The target is a response regulatory domain-containing protein from Pseudomonadota.

Target sequence: MPIPAFLVEDSAVIRKNLIPTLAELAGVSVIAFAEGQADALEWLRSHDGQWQLVIVDLFLKEGSGLGIIAECKQKRPLAPVVVLTNYATADMRRRCLELGADAFFDKSSQLEEFFSYCEQHFVN

Starting nanobody, numbered sequentially along the chain: QVQLQESGGGLVQAGGSLRLSCAASGSVVSISIITWYRQAPGKQREWVATMSRRGNVGYASSVEGRFTLSRDNAKNTVYLQMNSLKPEDTAVYYCNLLIRGRSYWGQGTQVTVSS

Folding the sequences together gives this model.
Amino acid sequence: MPIPAFLVEDSAVIRKNLIPTLAELAGVSVIAFAEGQADALEWLRSHDGQWQLVIVDLFLKEGSGLGIIAECKQKRPLAPVVVLTNYATADMRRRCLELGADAFFDKSSQLEEFFSYCEQHFVN
Amino acid sequence: QVQLQESGGGLVQAGGSLRLSCAASGSVVSISIITWYRQAPGKQREWVATMSRRGNVGYASSVEGRFTLSRDNAKNTVYLQMNSLKPEDTAVYYCNLLIRGRSYWGQGTQVTVSS
Repeated sequence: MPIPAFLVEDSAVIRKNLIPTLAELAGVSVIAFAEGQADALEWLRSHDGQWQLVIVDLFLKEGSGLGIIAECKQKRPLAPVVVLTNYATADMRRRCLELGADAFFDKSSQLEEFFSYCEQHFVN
Repeated sequence: QVQLQESGGGLVQAGGSLRLSCAASGSVVSISIITWYRQAPGKQREWVATMSRRGNVGYASSVEGRFTLSRDNAKNTVYLQMNSLKPEDTAVYYCNLLIRGRSYWGQGTQVTVSS
């Protein structure tokens, strides 16, 4: 059973690589995406009950992934929020985990750990 | 305790082929996930391909149809077959093996594709 996910990622190249790979490797179906915080929060609020996972980049052309983490965990604390970002400093990891992010991965060096996490947590 | 050695890189003309190998040695038990990354000069490291525990393979769109990831469990070796090479494929290629929840990295092998 594929897990419906929402993706916040402003790079079309990254989305083109990531969306089919999540379906193929981890049974995660990206049902919608946004490129910025405002559009992401609007979609998530208006489609409550239709998504079970949020995958979020921290640095977006508009807004910040930190704000998305905070709202998702406030409104649906049991729904996993996974950070996937190129800006994976120790400080940013700490901040995301304090906001309630369930996992944090660096796009340039931890994609294998990200795919493994998704496979282990979402494939039944 | 696990060490990875990439090999098979080199200089090749556009349109040519290379096969990269990543051999694991030391205390190797089952390899669960195999990933190749590459890094061109002055650019961030980018994902190339991943084979999952179930053997399914995802490829970056820039290499799909040209690159093939495979493994030989008896030799604890993984391969990246690279066909129809383009100058844009010029990079240092790194293998990453996930073994019992731990990531192991090779030191990298240079691939240079001349136009």

All structures and outcomes here are computed, so a prediction, not an experiment, settles each comparison.

The first round makes V57T in the nanobody's CDR2 and is predicted to diminish binding. Val57 only grazes the target's Glu24 and Leu25, and the variant cannot be placed on the target with confidence. Threonine swaps one of valine's methyl groups for a hydroxyl, which may be less welcome beside a leucine. The starting design remains the reference, the best so far and the one on which the next round builds.

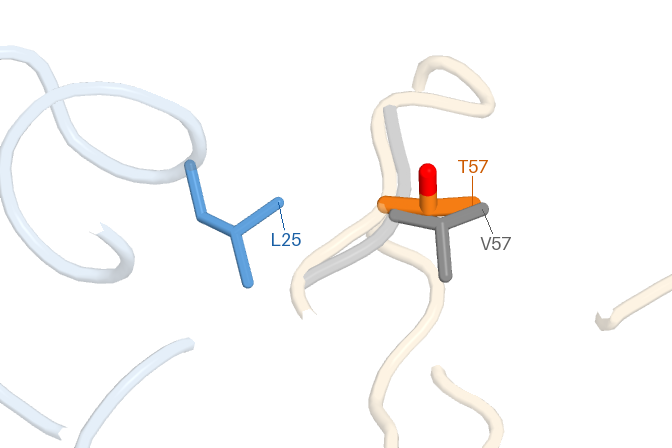
V57T near the target's Leu25, with the old side chain gray, the new one orange and the target blue. Here and below, any dashes link polar atoms that lie close in one sampled model; the discussion ignores those that don't recur across predictions.

With S52Y, also in CDR2, predicted affinity decreases sharply. The small Ser52 rests against Leu25 on a target helix, whereas the tyrosine variant has no reliable bound model. A plausible reading is that the space holds a serine but not an aromatic ring.

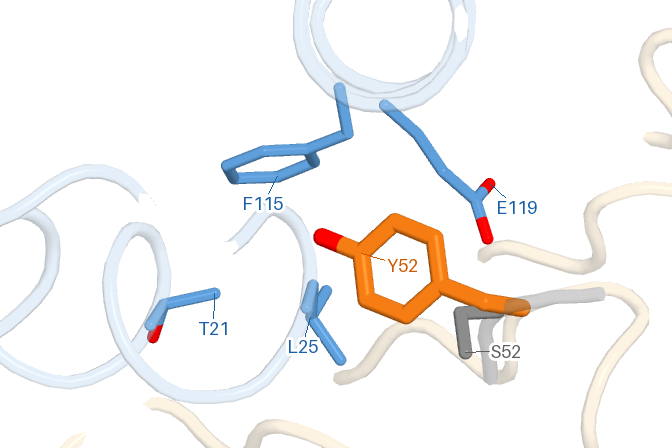
S52Y laid onto the reference pose, with target residues Thr21, Leu25, Phe115 and Glu119.

The CDR3 replacement S103Y is predicted to be very damaging. Ser103 forms a hydrogen bond with the target's Glu112, and with tyrosine there the binding mode becomes uncertain. Tyrosine also has a hydroxyl, but carries it much farther from the backbone, probably too far to make the same bond.

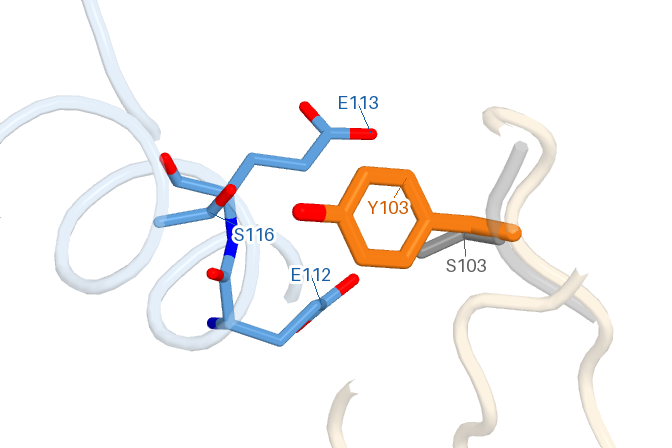
S103Y overlaid on the reference, beside the target's Glu112, Glu113 and Ser116.

The pair R53P/S103Y is expected to hurt badly. Arg53 in CDR2 forms a salt bridge with the target's Glu119, hydrogen-bonds to Ser116 and lies against Gln120. Proline offers neither the charge nor the reach, and no dependable complex emerges. Since S103Y alone already does great harm, the proline's share is unknown.

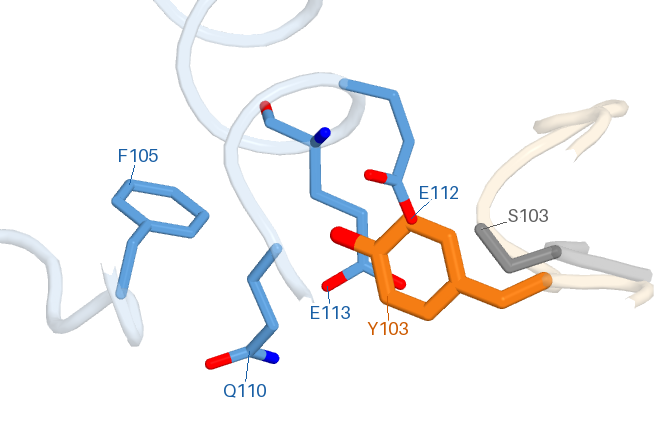
S103Y from R53P/S103Y, set on the reference pose near target residues Gln110, Glu112 and Glu113.

A design carrying T50P/Y59I, both in CDR2, is predicted to bind far more weakly. Thr50 sits against the target's hydrophobic Leu25 and Phe115, while Tyr59 just brushes its Thr21. The variant finds no convincing placement. Proline may distort the backbone beneath that hydrophobic contact, but the two replacements cannot be judged separately.

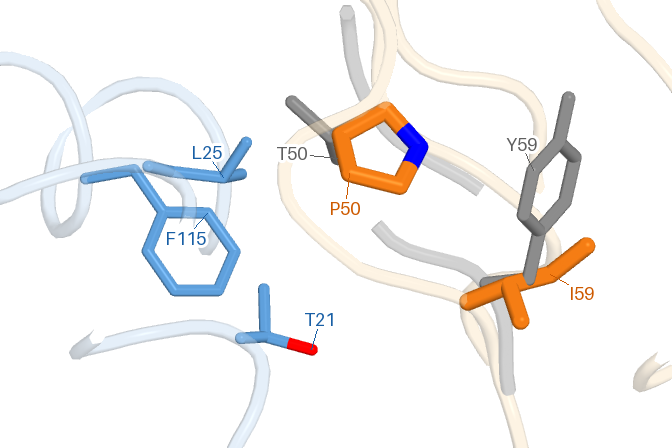
T50P/Y59I superimposed on the reference, with the target's Thr21, Leu25 and Phe115.

The next round, V57T/R102G, is predicted to boost binding. Thr57 skims the target's Glu24 and Leu25 as valine does, and position 102 in CDR3 has no lasting target contact as either arginine or glycine. Elsewhere, the binder's Leu98 settles against target Glu112 and Glu113, while binder residues Arg45 and Ser52 lose their packing with Ser108 and Leu25, respectively, and Arg53 loses its hydrogen bond to Ser116.

Because V57T alone is unfavorable, the gain appears to come from R102G, perhaps because glycine's flexibility lets CDR3 adjust. Both replacements enter the new reference.

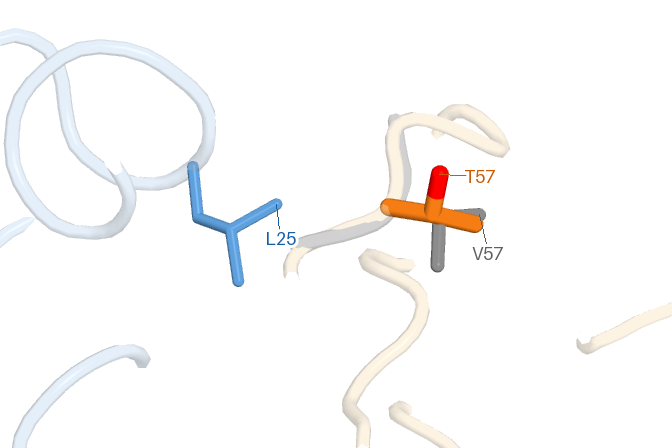
V57T from V57T/R102G, next to the target's Leu25.

Predicted affinity decreases with S30G/G102R. Neither Ser30 in CDR1 nor Gly102 steadily touches the target, and the variant's position is unresolved, so contacts do not explain the result. Restoring the arginine may undo the previous gain, although S30G could also contribute.

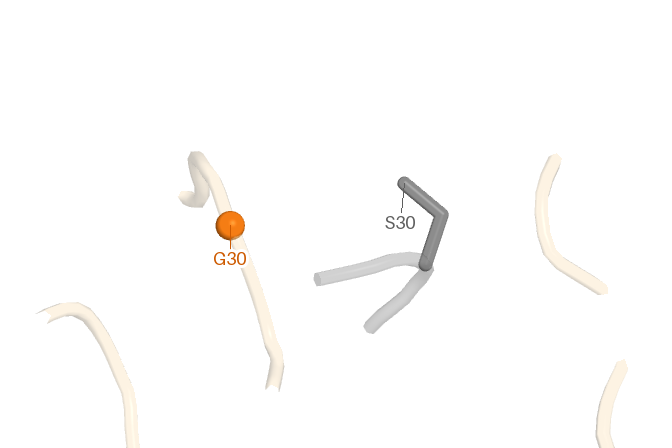
S30G laid onto the reference pose, with no target residue close enough to draw.

In CDR3, L98I is predicted to diminish binding greatly. Leu98 lies against the target's Glu112 and Glu113, and the isoleucine variant yields no trustworthy complex. The two residues match in size and are similarly hydrophobic, so shape is the likely issue: isoleucine branches closer to the backbone and may fit this helix less well.

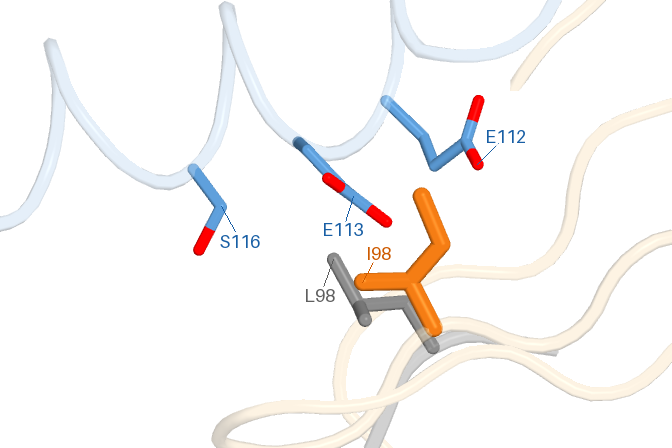
L98I overlaid on the reference, near target residues Glu112, Glu113 and Ser116.

S103A is expected to hurt severely. In the current reference, Ser103 makes only glancing contact with the target's Glu112 and Glu113, yet removing its hydroxyl leaves the binding mode in doubt. With both a larger and a smaller side chain faring poorly, this position seems to need one that is both compact and polar.

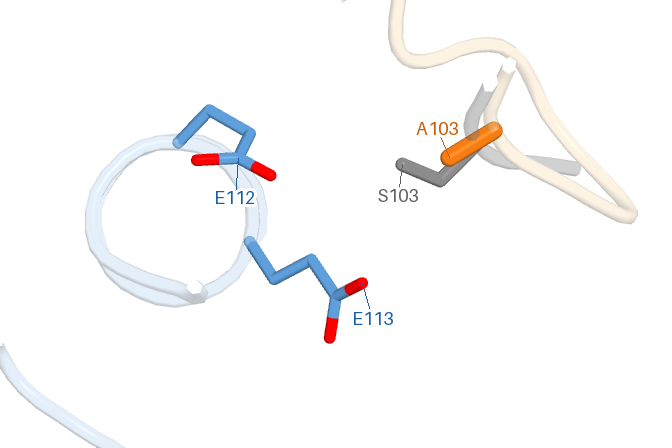
S103A on the reference pose, beside the target's Glu112 and Glu113.

The reversion T57V is predicted to be advantageous. Either residue only grazes the target's Glu24 and Leu25, but with valine the binder's Arg45 regains its contact with target Ser108. The result agrees with the first round and suggests a preference for a nonpolar group near Leu25. This design becomes the reference, differing from the start only by R102G.

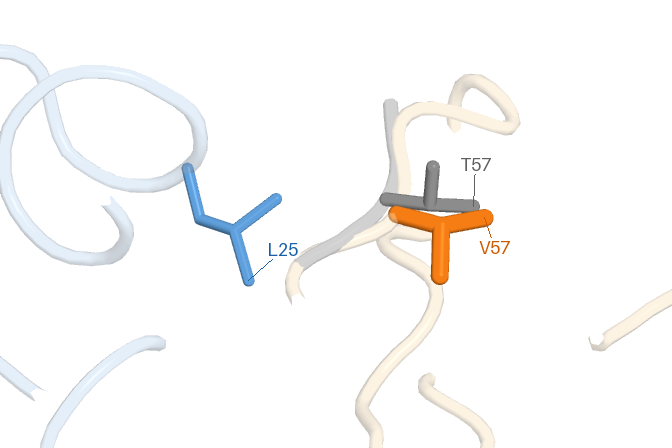
T57V alongside the target's Leu25.

For G58P/N96Y, predicted affinity decreases steeply. Gly58 in CDR2 lies at the fringe of the target's Thr21 and Leu25, while Asn96 in CDR3 presses against its Glu112 and hydrogen-bonds to it. The variant has no well-defined bound arrangement. A stiffened CDR2, a ring crowding Glu112, or both could be responsible.

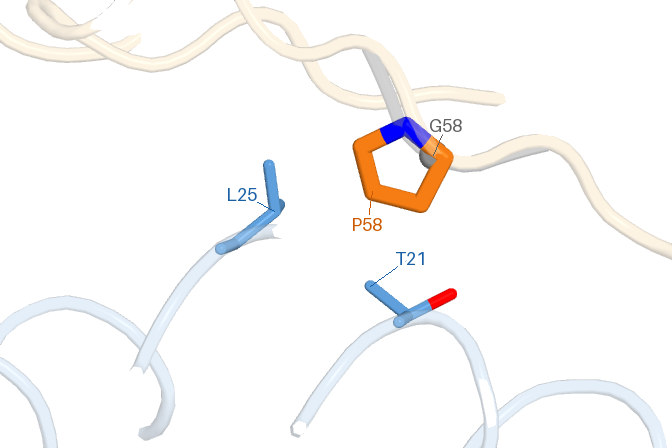
G58P from G58P/N96Y, superimposed on the reference with target residues Thr21 and Leu25.

I33K/G102R is predicted to be highly damaging. Ile33 in CDR1 leans on the target's Ser116, and the variant cannot be reliably positioned. A lysine might seem suited to the glutamates nearby, but it replaces a branched packing group, and the favorable Gly102 disappears at the same time. Neither replacement can take the blame alone.

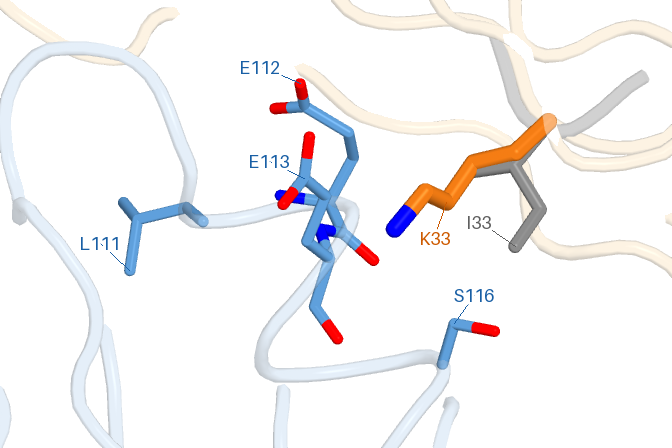
I33K on the reference pose, among the target's Leu111, Glu112, Glu113 and Ser116.

The neighboring CDR2 replacements G58S/Y59L give a design predicted to bind much more weakly. Both original residues lightly touch the target's Thr21, and Gly58 also approaches its Leu25. No credible complex results, and such marginal contacts do little to explain so large a loss.

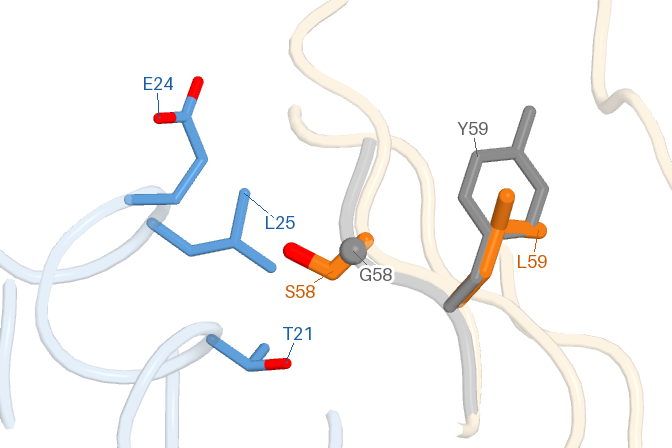
G58S/Y59L overlaid on the reference, with target residues Thr21, Glu24 and Leu25.

On its own, Y59L is predicted to diminish binding. Leucine brushes the target's Thr21 just as tyrosine does, so the contacts reveal no cause. The loss is smaller than in the previous round, which implies that G58S adds harm of its own, possibly because position 58 has little room for a side chain.

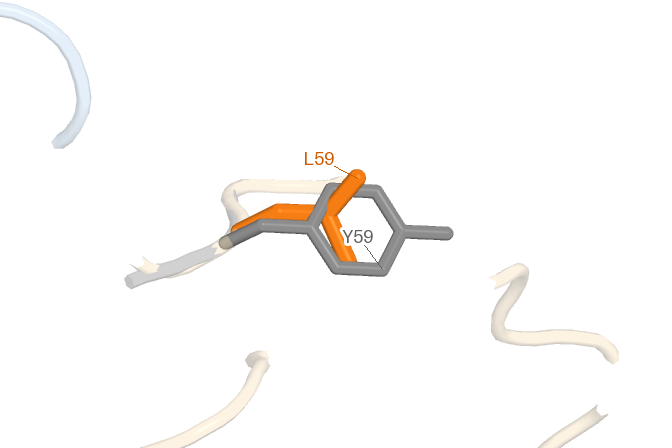
Y59L, with no target residue near enough to be shown.

R53F is expected to hurt greatly. In this reference, Arg53 only skirts the target's Ser116 and Glu119, but with phenylalanine the nanobody's placement becomes uncertain. Charges attract without close packing, so arginine may still complement this acidic stretch in a way that a neutral ring cannot.

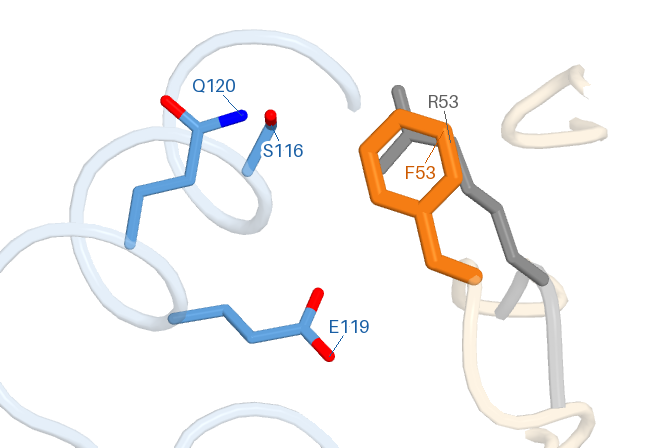
R53F near the target's Ser116, Glu119 and Gln120.

With N96K in CDR3, the nanobody is predicted to bind far more tightly. Asn96 offers the target's Glu112 packing and a neutral hydrogen bond. Lys96 keeps the packing, forms salt bridges with both Glu112 and Glu113, and hydrogen-bonds to the backbone of Ser109. Its long, flexible chain probably delivers a positive charge to just where these oxygen atoms converge.

The surroundings shift as well. The binder's Ile33 and Thr35 now meet Glu112, and its Tyr37 gains a hydrogen bond to the Ser109 backbone, while Ile33 leaves target Ser116 and Thr50 leaves target Phe115. N96K joins the reference.

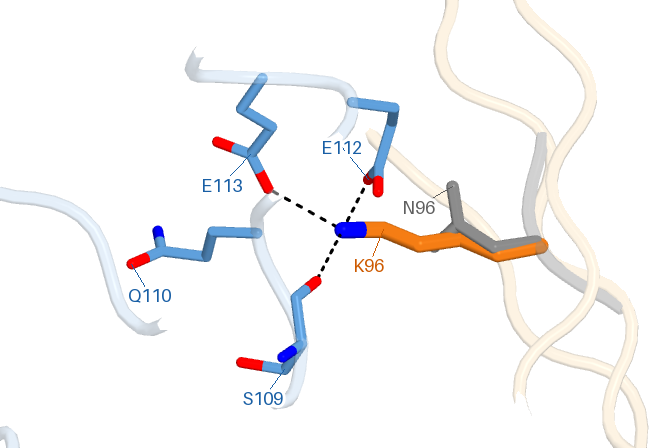
N96K with target residues Ser109, Gln110, Glu112 and Glu113.

L98G is predicted to be damaging. Leu98 lies across the target's Glu112 and Glu113, whereas glycine keeps no steady contact. Together with L98I, this suggests that both the bulk and the shape of leucine matter here, and the reference keeps it.

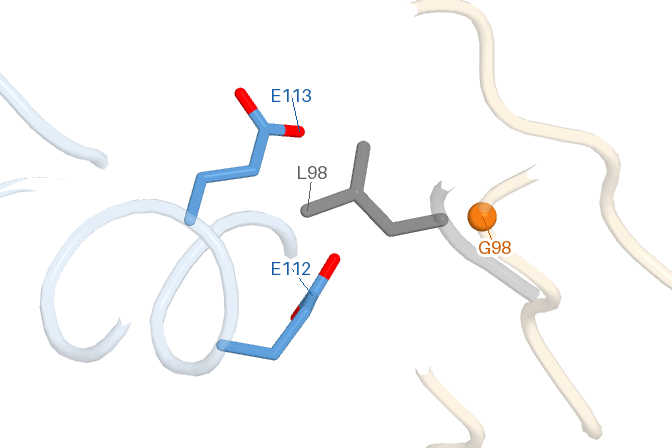
L98G beside the target's Glu112 and Glu113.

The best design overall carries N96K/R102G and is predicted to bind far more tightly than the starting nanobody, with a confidently modelled interface.

Final sequence: QVQLQESGGGLVQAGGSLRLSCAASGSVVSISIITWYRQAPGKQREWVATMSRRGNVGYASSVEGRFTLSRDNAKNTVYLQMNSLKPEDTAVYYCKLLIRGGSYWGQGTQVTVSS

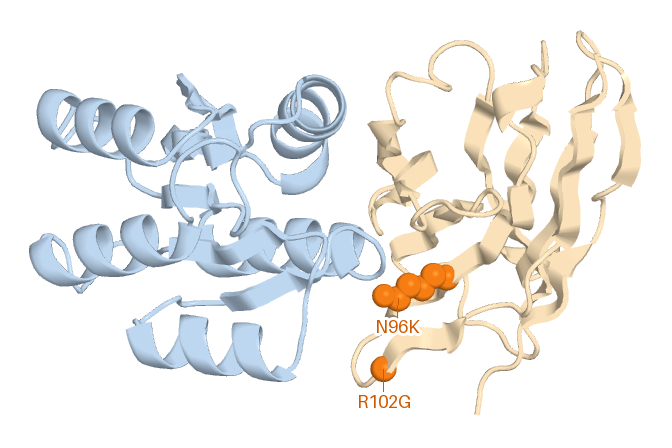
The whole final complex, with the target pale blue, the binder pale orange and the changed positions, Lys96 and Gly102, as orange spheres.

The predictions favor a binder organized around the target's acidic Glu112 and Glu113. Binder position 96 does best with a long, positively charged side chain that reaches both, and position 98 with a leucine that packs against them. The binder's Ile33 and Thr35 add packing on Glu112, while its framework Tyr37 hydrogen-bonds to that glutamate and to the target backbone from Ser109 to Leu111. Nearby, binder residues Gln44, Arg45 and Trp105 meet the target's loop residues Asn86, Ser108 and Ser109, respectively.

A second, more hydrophobic patch takes the binder's Trp47 against the target's Asn17, Thr21, Leu111 and Phe115, and its Thr50 against Leu25. Around it, binder Ser61 hydrogen-bonds to target Asn17, Asn56 rests on target Glu24, and Arg54 forms a salt bridge with target Glu119. Most of these supporting positions are never varied, so their importance is inferred from the modelled structure.

At the binder's margins, the predictions favor small serines at 52 and 103, arginine at 53, valine at 57, tyrosine at 59, and glycine at 102 and probably 58. They disfavor aromatic rings at 52, 53 and 103, removing the hydroxyl at 103, and reshaping or deleting the side chain at 98. Prolines in CDR2 also fare poorly, though they appear only alongside other replacements. Even a residue with little or no target contact can change predicted affinity considerably.